Interviewer: Which surface of the target does this minibinder cover? Here are the sequences.

Target: MTVIIKRQATPEEQQASQHWALWESGETDRFAYQYDQDVQFVVQSGEAVIHSPGNPPVAIAAGNHVTIRKGVDGLWAIRTPVVNRYQYL

Starting binder: HRLNRRRFEELIRLFEEAAERLEDPRNREIAEQDIAAIERLYEQINEAPEPDYEARRDLFLIHLALKPFLAQMLGPEGAELIRRIEEAIRRLRQ

Co-folded model of the target and the binder:
């Protein structure tokens, strides 16, 4: 049903995410990514909108926790460079 | 604080005009989903008993993502409409 889930990260999630892998958008401002596994991440810095066909857009910023389900065709629009800590589920 | 209704309605009409010009139905769906999300956030912000800073942030992030998407897809023939959209976003934020 809901394929991209955004909420505020809890303090525990913020702490746990420090052990997760680091991802940075760098200078890229738009890209597509096809998710072949469920993923969660906590946004460390930056702002973006994730589009996916057939679904509402999801705006993300520092402090948000995001889960993306397997099968999503994500289209990222980066507003300011994003740094995430992520973990496949 | 509430968002100005007249300014919001004008911005939505401009986005709808731009989306109608898109030839690719997948791109039109993306734009329509963005517009619907913006409308829901507008109602949420203006109906909330307390300020909803996250909803306001999200609304403007989606506006700021949708505009360059439309600009790319419409190309030079859409440039005047995109300038009107830019102005409408700026006025709404004041």
């Amino acid at each position: 049903m809901t394929v991209i889930i955004k909420r505020q990260a809890t303090p525990e999630e913020q702490q746990a995410s420090q052990h997760w892998a680091l991802w940075e958008s760098g200078e890229t401002d738009r890209f597509a990514y096809q998710y072949d596994q469920d993923v969660q991440f906590v946004v460390q810095s930056g702002e973006a909108v994730i589009h996916s066909p057939g679904n509402p857009p999801v705006a993300i910023a520092a402090g948000n926790h995001v889960t993306i389900r397997k099968g999503v065709d994500g289209l990222w629009a980066i507003r300011t460079p994003v740094v995430n800590r992520y973990q496949y589920l | 604080h509430r968002l100005n209704r007249r300014r919001f309605e004008e911005l939505i009409r401009l986005f709808e005009e731009a989306a109608e010009r898109l030839e690719d139905p997948r791109n039109r769906e993306i734009a329509e989903q963005d517009i619907a999300a913006i409308e829901r956030l507008y109602e949420q912000i203006n109906e909330a008993p307390e300020p909803d800073y996250e909803a306001r942030r999200d609304l403007f992030l989606i506006h700021l993502a949708l505009k360059p998407f439309l600009a790319q897809m419409l190309g030079p023939e859409g440039a005047e409409l995109i300038r009107r959209i830019e102005e409408a976003i700026r006025r709404l934020r004041q």

Designer: It covers several strands and an adjoining loop of a cupin domain-containing protein from Gammaproteobacteria. Binder helix 2 follows target H51 and the loop through P57, while helix 3 crosses target V49, A59 and the charged K6, E47 and R79. Every structure and binding effect discussed here is computed, not measured.

Interviewer: What do R26V, D34M and A65S do together?

Designer: They are computed to be strongly unfavorable. Originally, binder R26 grazes target P53, D34 hydrogen-bonds to target H51, and A65 rests on target V49. Losing that bond or putting a hydroxyl beside valine might hurt, but the candidate has no reliable placement to check.

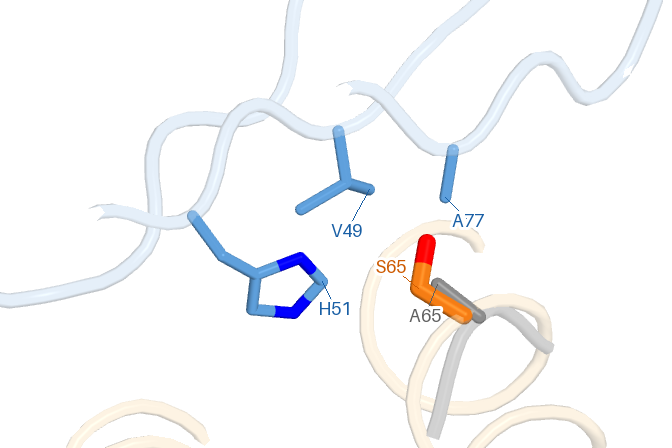
A65S overlaid on the earlier pose near target V49, H51 and A77, with the old side chain gray, the new orange and target residues blue. Each close-up shows one of several predicted models, with close polar atoms joined by dashes; a bond that most other predictions lack is treated as absent in the text.

Interviewer: And E29S, D34S and A37E?

Designer: This candidate scores far above the start and becomes the running best. Binder S29 keeps the hydrogen bond to target G54's backbone, S34 only brushes target H51 and P57, and E37 lies against that proline as alanine did. Binder R26 gains a salt bridge to target D73, while binder I30 and Q33 reach target P53 and G54. Smaller serines may let the helix settle closer, though no edit is isolated.

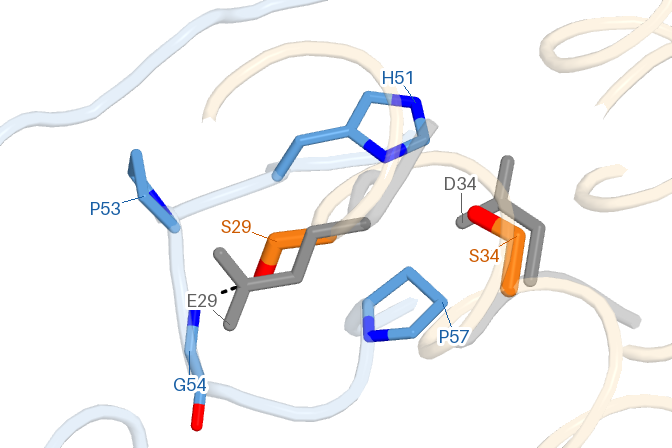
D34S and E29S with target H51, P53, G54 and P57.

Interviewer: What about E37M on that background?

Designer: It is a much poorer predicted binder. The pose changes, and binder residue 37 leaves target P57 for target D29, R30 and A77. Methionine may favor a competing arrangement.

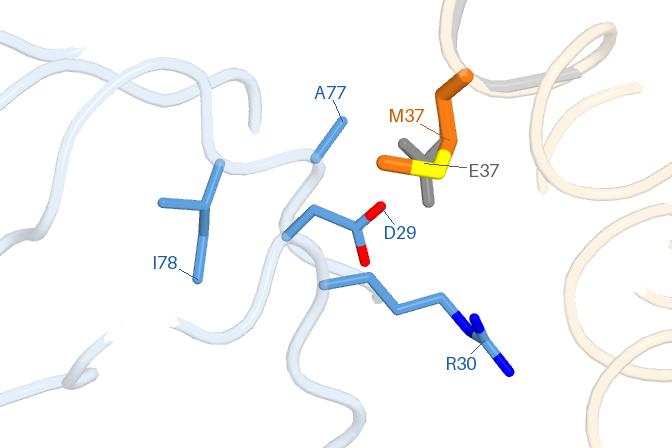
E37M near target D29, R30 and A77, with the old binder overlaid on the new pose.

Interviewer: How does I30V fare?

Designer: It is expected to reduce affinity sharply. Binder I30 nestles against target H51 and P53, whereas the valine candidate has no dependable pose. Valine may be too short to span those rings.

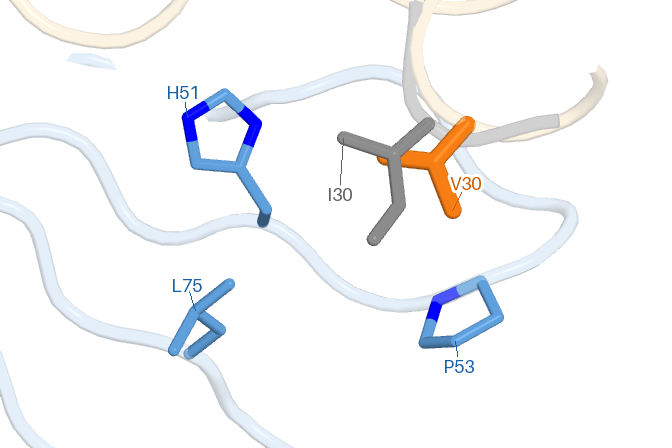
I30V overlaid on the earlier pose, with target H51, P53 and L75.

Interviewer: And Q72D?

Designer: It is predicted to bind more tightly, so the edit is carried forward. The binder's glutamine hardly reaches target R30, but aspartate forms a salt bridge with it. Pairing opposite charges probably explains the gain.

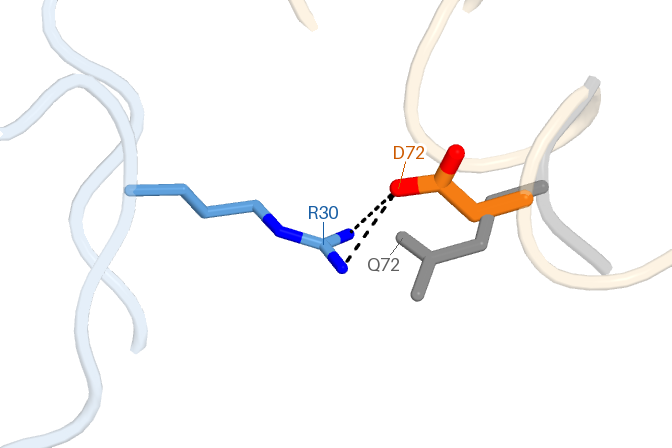
Q72D with target R30.

Interviewer: What happens with S29Y, I30L and D58E?

Designer: The candidate scores far below the running best. Before the edits, binder S29 and I30 hold the target loop around P53, and binder D58 pairs with target K6. Extra bulk, altered branching or a longer acid could each spoil the fit, but the new placement is uncertain.

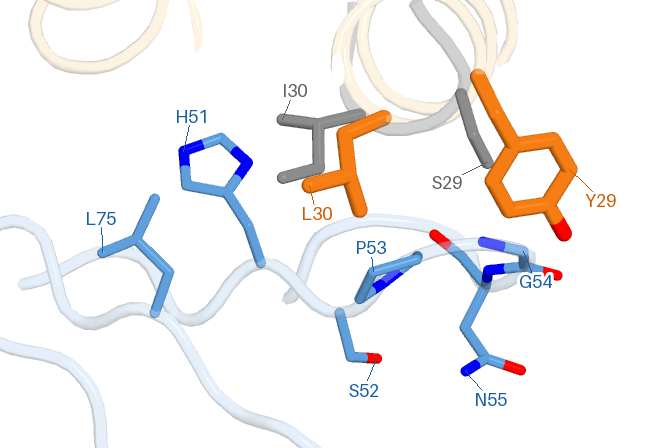
I30L and S29Y overlaid on the earlier pose, with target H51 through N55 and L75.

Interviewer: And P68G?

Designer: That is computed to be favorable and joins the running best. Binder P68 has no lasting target contact, glycine just skims target R30, and binder R57 loses its hydrogen bond to target N64. These contacts don't explain the gain. Removing proline may relieve strain in helix 3.

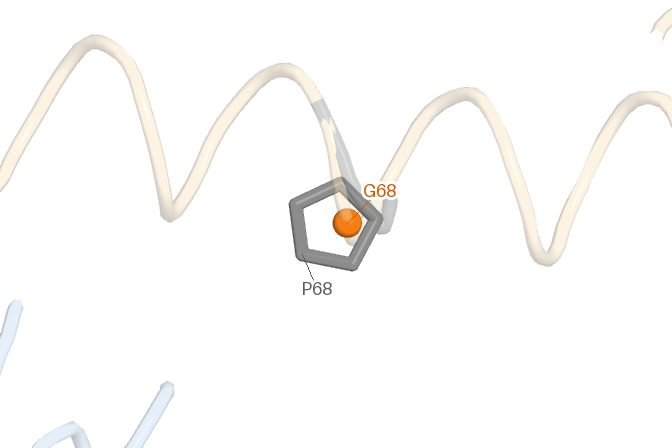
P68G, with no target residue near enough to draw.

Interviewer: How about E54K, L64V and A65L?

Designer: This candidate is predicted to bind far more weakly and cannot be placed reliably. In the running best, binder E54 is near target K6, L64 leans on target R79, and A65 meets target V49. Repulsion between lysines, valine's weaker helix preference or crowding at position 65 could contribute.

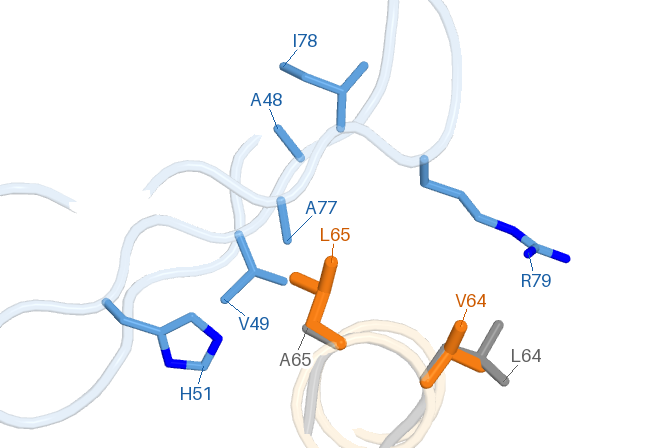
A65L and L64V overlaid on the earlier pose, with target V49, H51, A77 and R79.

Interviewer: What does R57W do?

Designer: It makes a poorer predicted binder. Binder R57 lies against target A61, close to the like charge of target K6. Tryptophan instead contacts and hydrogen-bonds to target E47. Apparently that bond and the removed repulsion don't make up for arginine's fit.

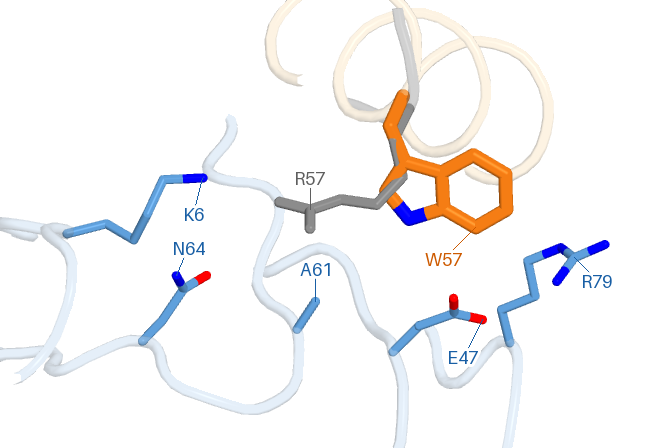
R57W with target K6, E47, A61 and N64.

Interviewer: And R91K?

Designer: It scores about level with the running best and isn't kept. Neither side chain at this helix 4 position makes a persistent target contact.

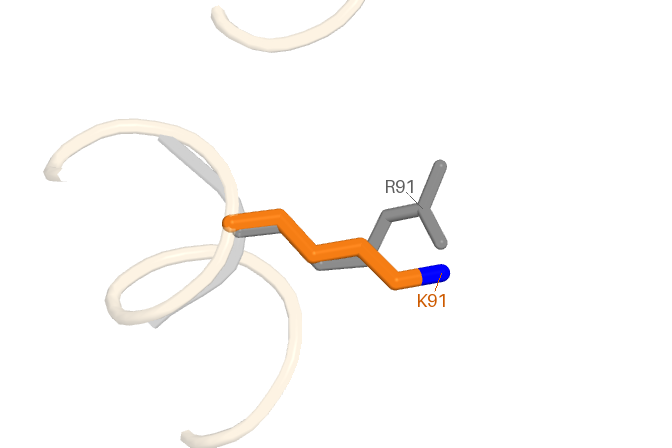
R91K, with no target residue near enough to draw.

Interviewer: What about L64D?

Designer: It is computed to be neutral, so leucine stays. Nonpolar contact with target R79 gives way to a salt bridge. Arginine offers both a hydrocarbon stem and a charged tip, so the trade may be even.

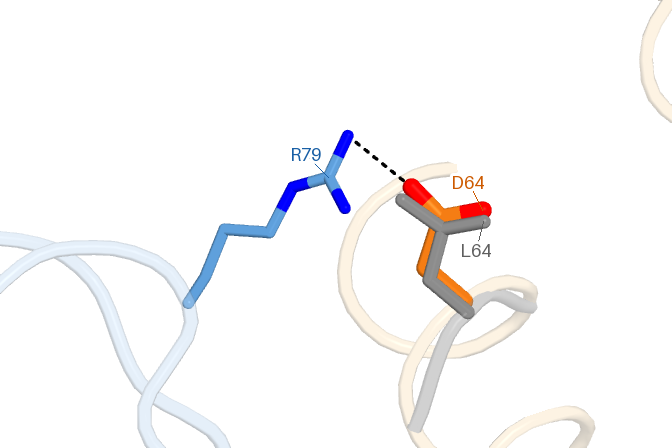
L64D with target R79.

Interviewer: And F69S?

Designer: That is expected to reduce affinity greatly. Binder F69 covers target L75, while serine only grazes target R30. Binder R26 loses its salt bridge and S29 its hydrogen bond, and new contacts from binder Q33, E37 and R57 don't compensate. The ring seems to be a hydrophobic anchor.

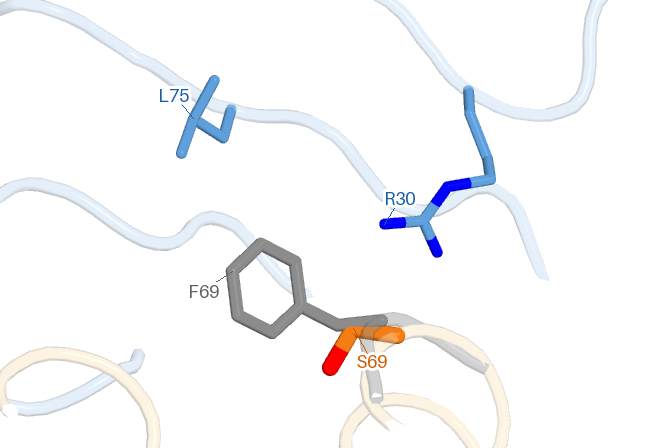
F69S with target R30 and L75.

Interviewer: How do E54D, L64A and F69A fare?

Designer: Together they score below the running best. Binder residue 54 loses its faint contacts, A64 still meets target R79, and A69 no longer reaches target L75. The missing ring is a plausible cause given F69S, although this drop is smaller and the edits are mixed.

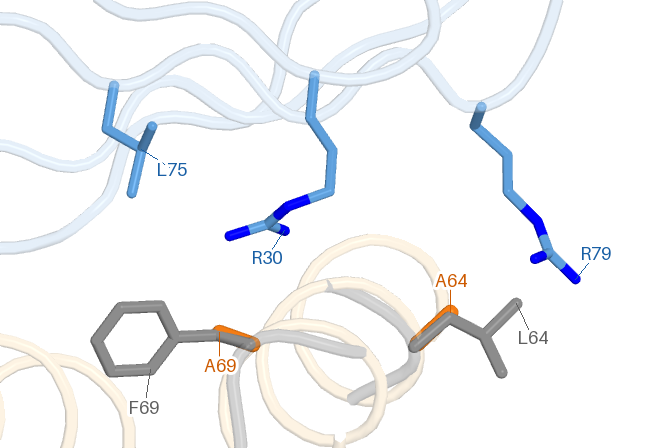
F69A and L64A with target R30, L75 and R79.

Interviewer: And L64I?

Designer: Predicted affinity is essentially unchanged, and the running best stands. Isoleucine rests on target R79 as leucine does. Binder F60 also reaches that arginine, without evident benefit.

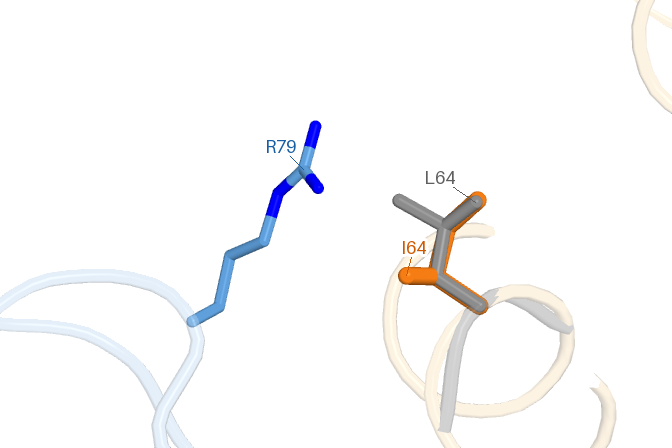
L64I with target R79.

Interviewer: What of Q33I, E50R and L64D?

Designer: The combination is computed to be unfavorable. Binder I33 keeps contact with target G54 but loses N55, loop residue 50 stays clear of the target, and D64 pairs with target R79. Binder R26 and S29 lose their polar bonds, and binder R93 nears the like-charged target R79. Since L64D alone is neutral, the other edits or their combination are likelier causes.

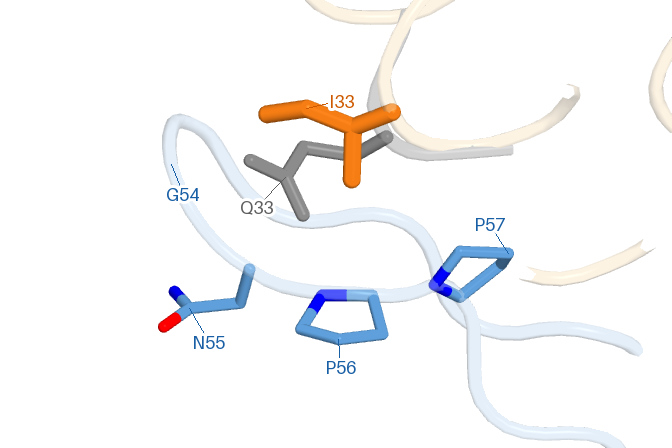
Q33I with target G54, N55, P56 and P57.

Interviewer: And Q33V, D58Y and I62L?

Designer: They give a far poorer predicted binder, with no trustworthy pose. Beforehand, binder Q33 lines target G54 and N55, D58 pairs with target K6, and I62 fits among target V49, P57 and A59. Tyrosine cannot keep the salt bridge, but any of the edits could matter.

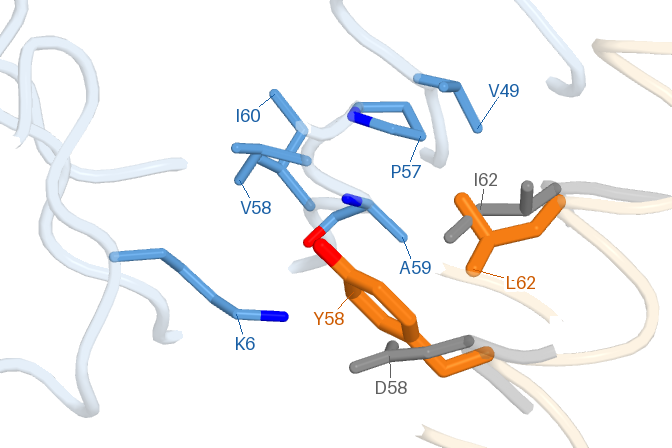
D58Y and I62L overlaid on the earlier pose, with target K6, V49, P57 and A59.

Interviewer: Which candidate is best overall?

Designer: The one carrying E29S, D34S, A37E, P68G and Q72D. It scores far above the start, and its interface is confidently predicted.

Its sequence is: HRLNRRRFEELIRLFEEAAERLEDPRNRSIAEQSIAEIERLYEQINEAPEPDYEARRDLFLIHLALKGFLADMLGPEGAELIRRIEEAIRRLRQ

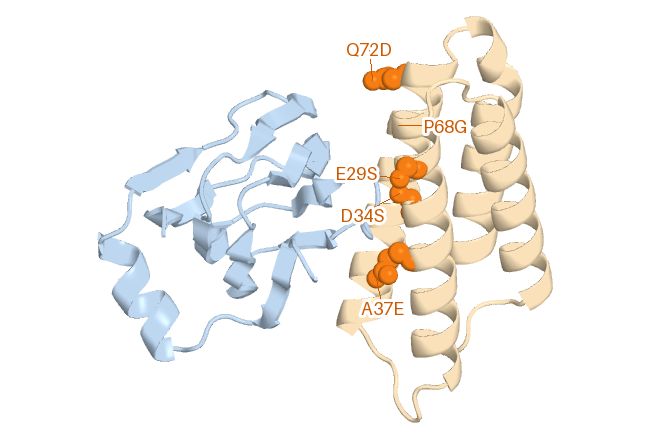
The final complex, with the target pale blue, the binder pale orange and side chains that differ from the start as orange spheres.

Interviewer: So what does this target want from a binder?

Designer: The predictions favor a nonpolar face on helix 3, with binder L61, I62 and A65 over the patch around target V49 and A59, and a large hydrophobe, F69, on target L75. Complementary charges surround it: binder D58 with target K6, binder D72 with target R30, and binder R26 with target D73.

On helix 2, they favor isoleucine at 30 against target H51 and P53, and small polar residues at 29 and 34, which in the final model hydrogen-bond to target G54 and H51. Binder Q33 and E37 line the target loop.

Elsewhere on the binder, glycine is preferred to proline at 68, and position 64 accepts leucine, isoleucine or aspartate. The predictions argue against valine at 30, methionine at 37, tryptophan at 57 and small residues at 69. Evidence against changing 33, 58, 62 or 65 is less direct, since those edits appear only in combinations.